Mutating a minibinder against a SufD family protein

The target is the SufD family Fe-S cluster assembly protein of Faecalibaculum rodentium.

Target sequence: MERRLTGRHDSTLEAENGRLELMAESGSHGALLLKAGGQVRTLDLSLRCDRDSELRVLILRESSDDLTITLSADVHSQADLKIGLLDLEKGFLEFRGEIRLKEPGASADLYTGELVGEGVRKKNDLQVVSETDHTFGNMHNFAVLHRAADYDMVAAGKIVKGARGSESHQETRVLTLDADHKTRVLPIL

Starting binder: MEFKLIKKFFGALVEFINDLIKANFSKDAQKDFFKILEKAEKKFEEEEKKFKKKEKKKKKKKK

A model of the two together, with the target as the first chain:
């Protein structure tokens, strides 16, 4: 499915299984609540934020069925992307994501909030890449773990060589509700 | 509301959700965001009740 975002736009969308392409037109201001229900096993989300656009996306998981999310985003000149996943469901999660800050002034924030239930595995492999000068990339990851939860978070903020004035920050915080977890967080510089 | 644990550890995520609500979301989308927060609060309330129930059992066994 393809959706072009123009002007000022707020919407709620029930995700379909498979590919979703979102294009925020130059100068647009878009906000989207994307619901991933029981009909969704894979969500391949492709975002394009054109010059001077602002795009806010929250992915809300609404099913305990196993879910794979792949995120690919290009953020162009002076565009601002904020995208998050809120996952409070029981069930396996695989979340792979790359946000590319393509041109000067591009900015992105990636948020995850995950509840990892007893005996549940949730795997995250996320990166924000500053490909040029004066870009700003941040990741904010939060997890609450039950007993025997398996939480895997690989979070990378990358600044390509020569990308002067670019900044990258990442935070991952984990709260355990039980002493018997064996999960590890791996930040990559 | 007494979500001290959630606010302590989910602080920045709660701020993001509030910023999303402020960032031109329609009234319909705002209602959905509030339902998300209610669902999260309910799940954590259930966990708190489990801890309180276990503490009451401890007191009874120490007769």

Every structure and binding outcome described here is a computational prediction, not a measurement.

Round 1: what do the binder mutations A12I+D32L+F51W do?

Result: Predicted binding is reduced, and the starting design remains the running best. Originally, A12 touches target F142, F51 rests on target L177, and D32 forms a hydrogen bond with target T12 and a salt bridge with target K35. Leucine can make neither bond, a possible cost, but the variant has no reliable pose to confirm this.

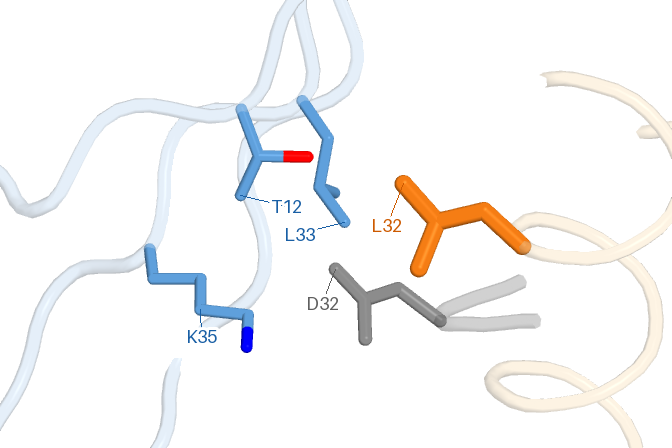
D32L beside target T12, L33 and K35, with the old side chain gray, the new one orange and target residues blue. Throughout, dashed lines are the polar contacts of just the one model drawn; the text follows the consensus of the predictions, so the two can differ.

Round 2: how does the binder respond to N24E+A40S?

Result: The modelled interaction gets weaker, so neither mutation stays. Loop residue N24 donates or accepts a hydrogen bond at target R8, while A40 only grazes target L88. Glutamate might pair with arginine, but the new placement is too uncertain to show it.

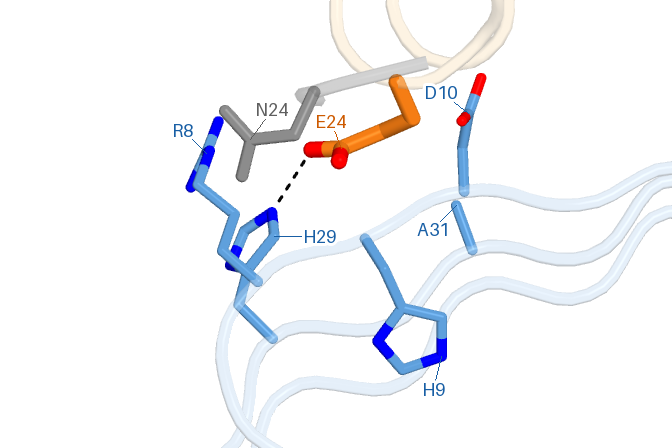
N24E with target R8, D10 and A31.

Round 3: what happens with A12L+F16W+F25T?

Result: Predicted affinity decreases, and the set is dropped. In the running best, F16 lies against target K82, I83 and Y111, and loop residue F25 against target D10, A31 and L32. Enlarging positions 12 and 16 while removing the ring at 25 may spoil the fit, though no dependable pose emerges.

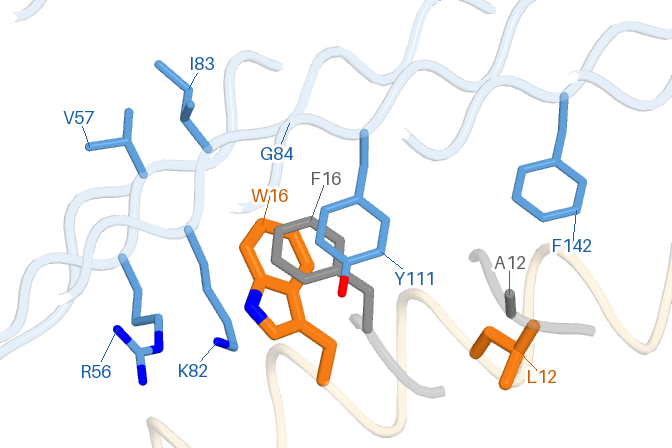
F16W and A12L near target K82, Y111 and F142.

Round 4: and F16A+I36L?

Result: This variant is expected to be a weaker binder and is set aside. Alanine removes the ring that meets target Y111, and leucine reshapes a side chain nestled against target L33, L60 and L86. Either could loosen the packing, but the model cannot place the variant with confidence.

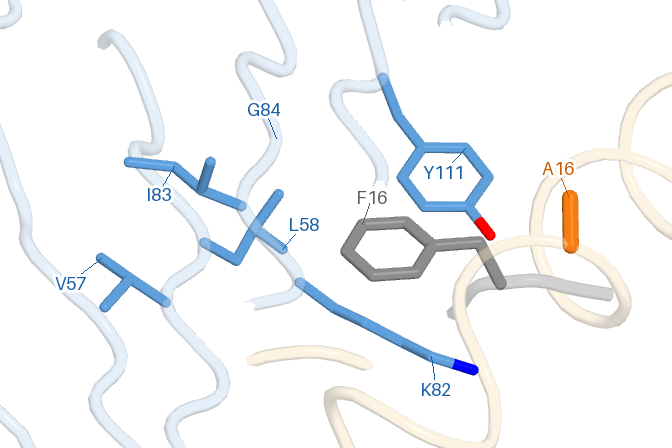
F16A laid onto the earlier pose, near target K82, I83 and Y111.

Round 5: what comes of N24T+F25K in the binder's loop?

Result: Predicted binding is essentially unchanged, and the starting design is retained. T24 gives up the hydrogen bond to target R8. K25 loses the ring's packing but keeps the backbone hydrogen bond to target D10. Elsewhere, binder L20 gains contact with target A31, and binder K43 loses its hydrogen bond to the backbone of target L88. The loop may tolerate this pair because a backbone bond needs no particular side chain.

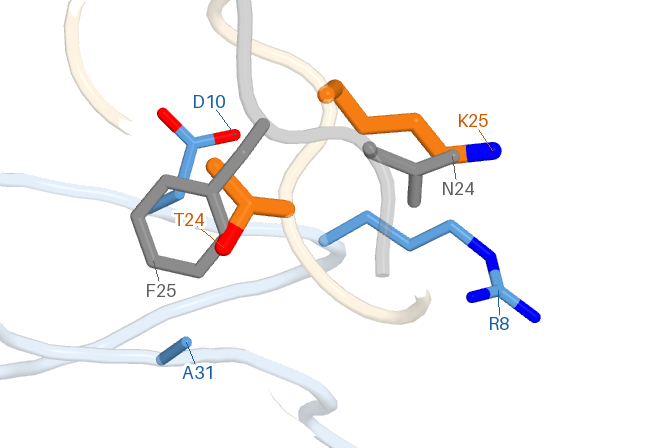
F25K and N24T near target R8, D10 and A31, with the old binder laid onto the new pose.

Round 6: how does K39S+F44H+F51K fare in the binder's third helix?

Result: By the model, it is less likely to bind, so it is discarded. Serine cannot reproduce K39's salt bridge with target E89, and more polar residues replace the phenylalanines on target V144 and L177. With the pose unresolved, these possible costs cannot be separated.

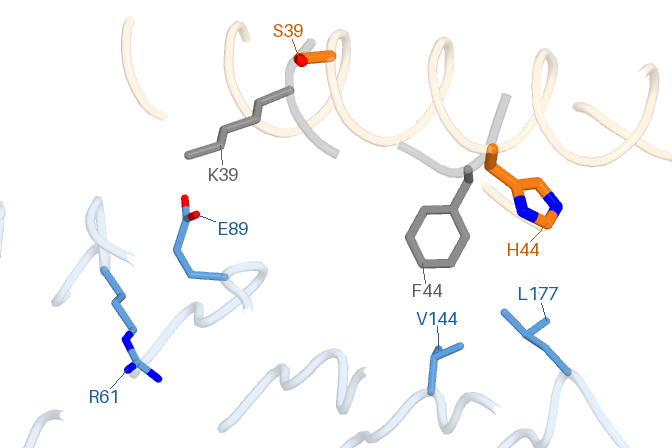
F44H and K39S laid onto the earlier pose, near target E89, V144 and L177.

Round 7: what is the effect of A23M+E47D?

Result: Predicted affinity falls, leaving the running best as it is. A23 just brushes target D10 and A31, while E47 lies against target H146 and L177. Methionine may crowd its site, or the shorter aspartate may fall short, but there is no trustworthy structure to check.

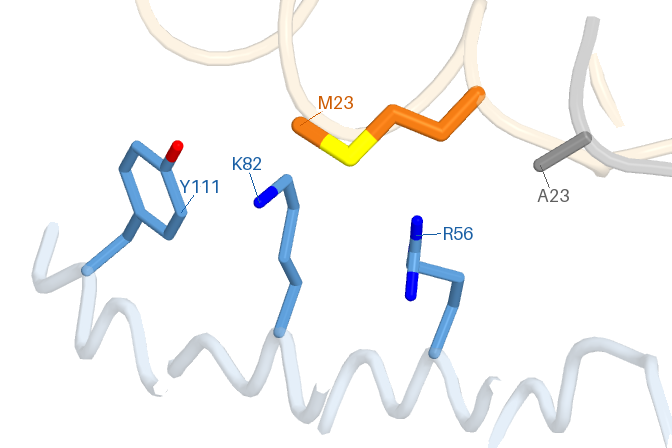
A23M with target R56, K82 and Y111.

Round 8: what about F9E+A12W?

Result: The modelled interaction weakens, and the pair is not kept. Glutamate puts a charge where F9 meets the nonpolar target L175, and tryptophan adds considerable bulk where A12 meets target F142. Both are plausible liabilities, although the binder's position is now uncertain.

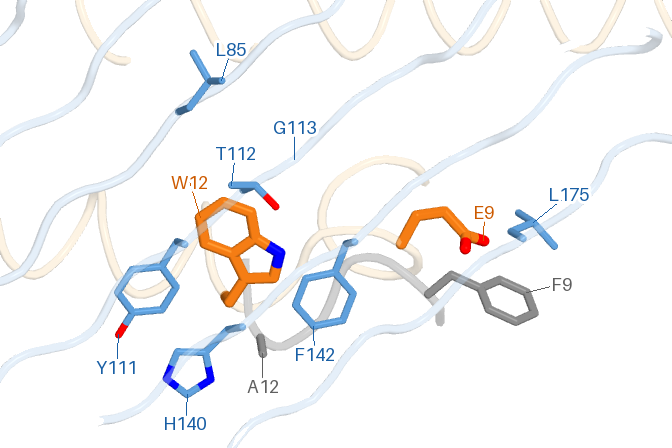
A12W and F9E near target Y111, F142 and L175.

Round 9: where does K39R+F51L lead?

Result: Predicted binding is improved, and this becomes the running best. R39 preserves the salt bridge with target E89, while L51 touches target L177 more lightly than phenylalanine does. Binder F16 gains target V57, but K43 loses its hydrogen bond to target L88 and E47 its packing on target H146. These mixed changes do not clearly explain the gain.

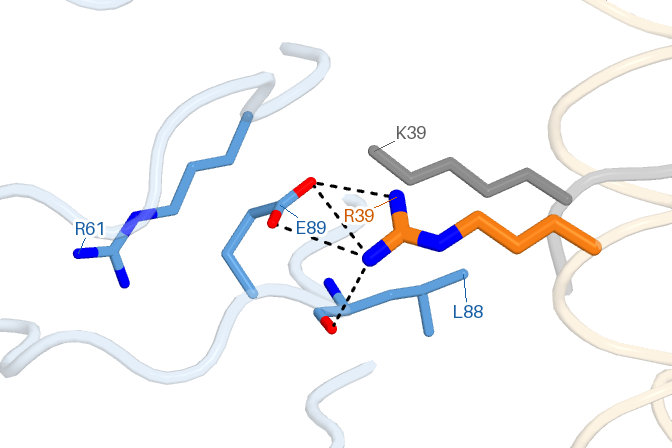
K39R with target R61, L88 and E89.

Round 10: what does L13N+F16L do to this running best?

Result: Predicted affinity decreases sharply, and both mutations are dropped. In the second helix, L13 and F16 both press on target Y111, and F16 also reaches target R56, V57, L58, K82 and I83. A polar residue at 13 and a smaller one at 16 probably undermine this patch, though the variant cannot be reliably positioned.

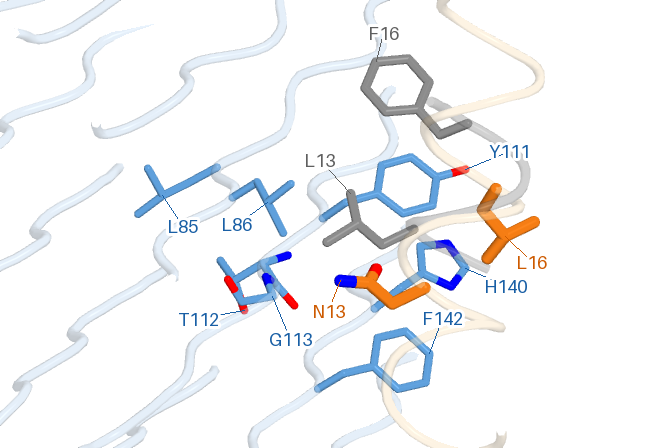
F16L and L13N near target Y111, H140 and F142.

Round 11: how does F10A+F44M turn out?

Result: The variant is expected to be a much weaker binder and goes no further. F10, in the first helix, sits among target L86, L88, G113, E114, F142 and V144, and F44 also meets target V144. Alanine would leave much of that space empty, a likely cost, but no firm pose shows this and F44M may contribute.

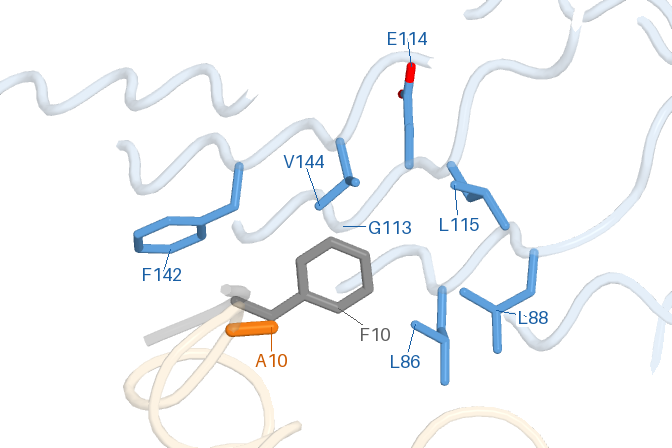
F10A laid onto the earlier pose, near target L86, L88, G113 and F142.

Round 12: what follows from F9Y+A29L?

Result: The modelled interaction gets much stronger, giving a new running best. Y9 keeps the aromatic contact with target V144 and L175. In the third helix, A29 only skims target T12 and L33, whereas L29 settles against target D10 and A31, perhaps filling spare room. Binder A12 gains target Y111 and H140, and D32 gains target L33, while F10 and F16 shed some contacts. Neither mutation is tested alone, so the credit belongs to the pair.

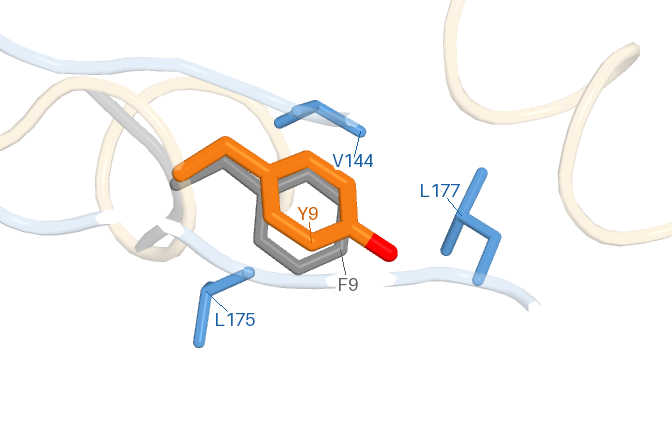
F9Y with target V144, L175 and L177.

Round 13: what happens on adding G11M+E47Q?

Result: Predicted binding is greatly reduced, so the pair is rejected. G11 lies between the first two helices, close to target F142, and E47 now hydrogen-bonds to target H146. The turn may need glycine's flexibility, or the histidine may prefer a charged partner. The prediction is too unsettled to decide.

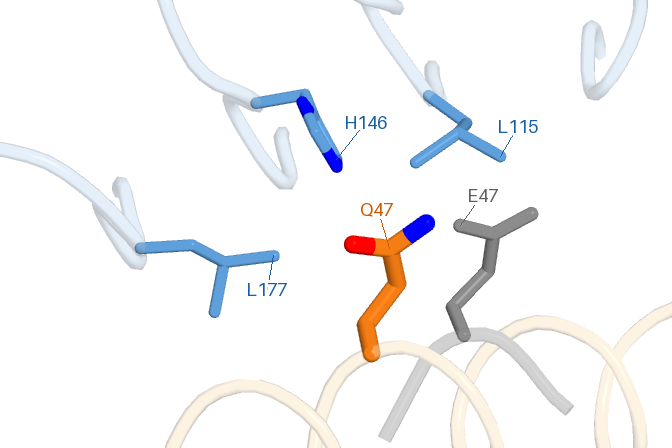
E47Q with target L115, H146 and L177.

Round 14: how does the model treat A23F+I36A?

Result: It finds the variant far less likely to bind, and the running best stands. F23 makes no lasting target contact, where alanine grazes target R8. A36 keeps target L60 but loses target L33. The binder shifts: L29 and A40 gain contacts, while F10, A12 and L13 lose target L86, H140 and Y111, respectively. Shrinking I36 may remove a support for the wider interface, though A23F could share the blame.

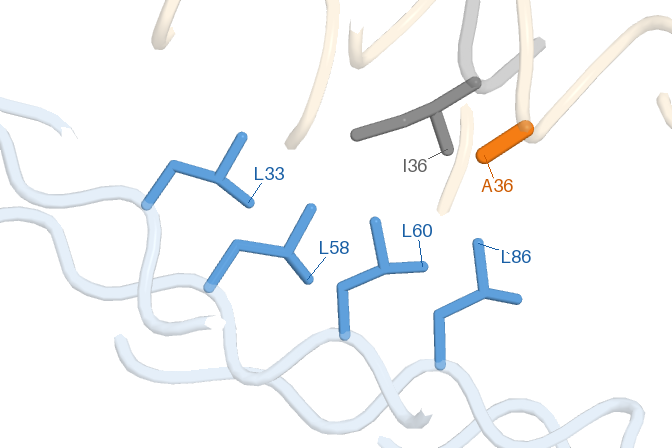
I36A with target L33, L58, L60 and L86.

Round 15: what does K7R+D32E+K62L bring?

Result: Predicted affinity increases, and all three mutations are carried forward. E32 keeps aspartate's hydrogen bond to target T12 and packing on target L33, and restores the salt bridge with target K35 seen in the starting design. Its longer reach is a plausible reason for the gain. Positions 7 and 62 have no steady target contact before or after, though indirect effects remain possible.

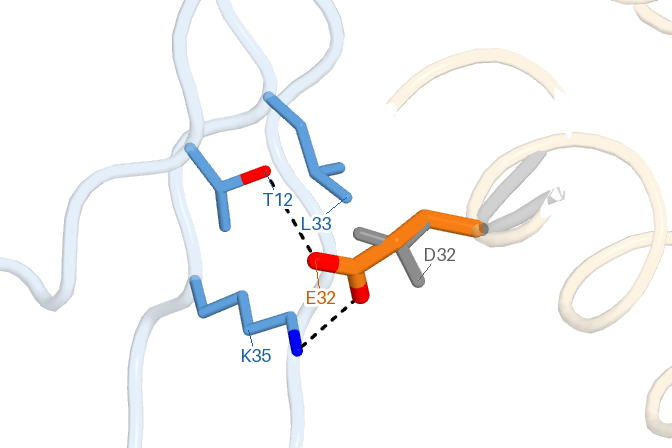
D32E with target T12, L33 and K35.

The overall best design carries K7R+F9Y+A29L+D32E+K39R+F51L+K62L. It has a confidently modelled interface and is expected to be a much stronger binder than the starting design.

Final binder: MEFKLIRKYFGALVEFINDLIKANFSKDLQKEFFKILERAEKKFEEEEKKLKKKEKKKKKKLK

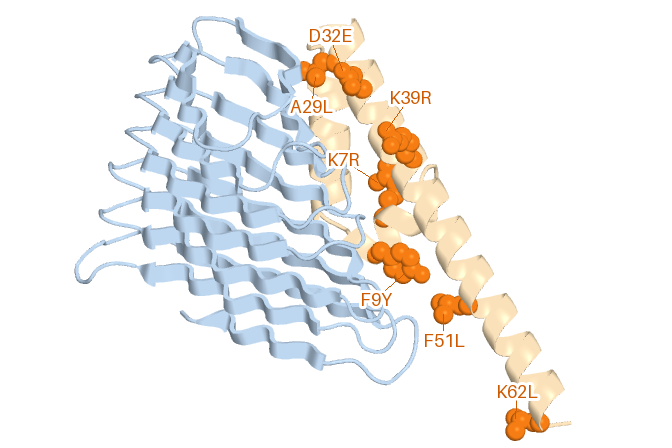
The final complex, with the target pale blue, the binder pale orange and the mutated side chains as orange spheres.

What does this target want from a binder? The predictions favor broad nonpolar coverage of its strands. Aromatic side chains suit binder positions 9, 10, 16 and 44: Y9 on target V144 and L175, F10 between target L86, L88 and F142, F16 by target R56, K82 and Y111, and F44 on target L88, L115 and V144. Small A12 and aliphatic L13 also meet target Y111. Binder L29 covers target D10 and A31, F33 and I36 cover target L33, and L51 reaches target L177.

Around this packing, the predictions favor glutamate at binder position 32 for target T12 and K35, and at 47 for target H146. Binder K54 pairs with target E118, though it lies near the like charge of target R147. The loop at 24 to 26 supplies backbone hydrogen bonds and appears to allow some side-chain variety. R39 is retained, but its salt bridge is absent from the final model.

The predictions argue against shrinking F10, F16 or I36, adding bulk at binder positions 11, 12 or 23, putting polar residues at 9, 13, 44 or 51, and replacing E47 or the acid at 32. Because mutations are always tried together, these cautions are inferences from combinations.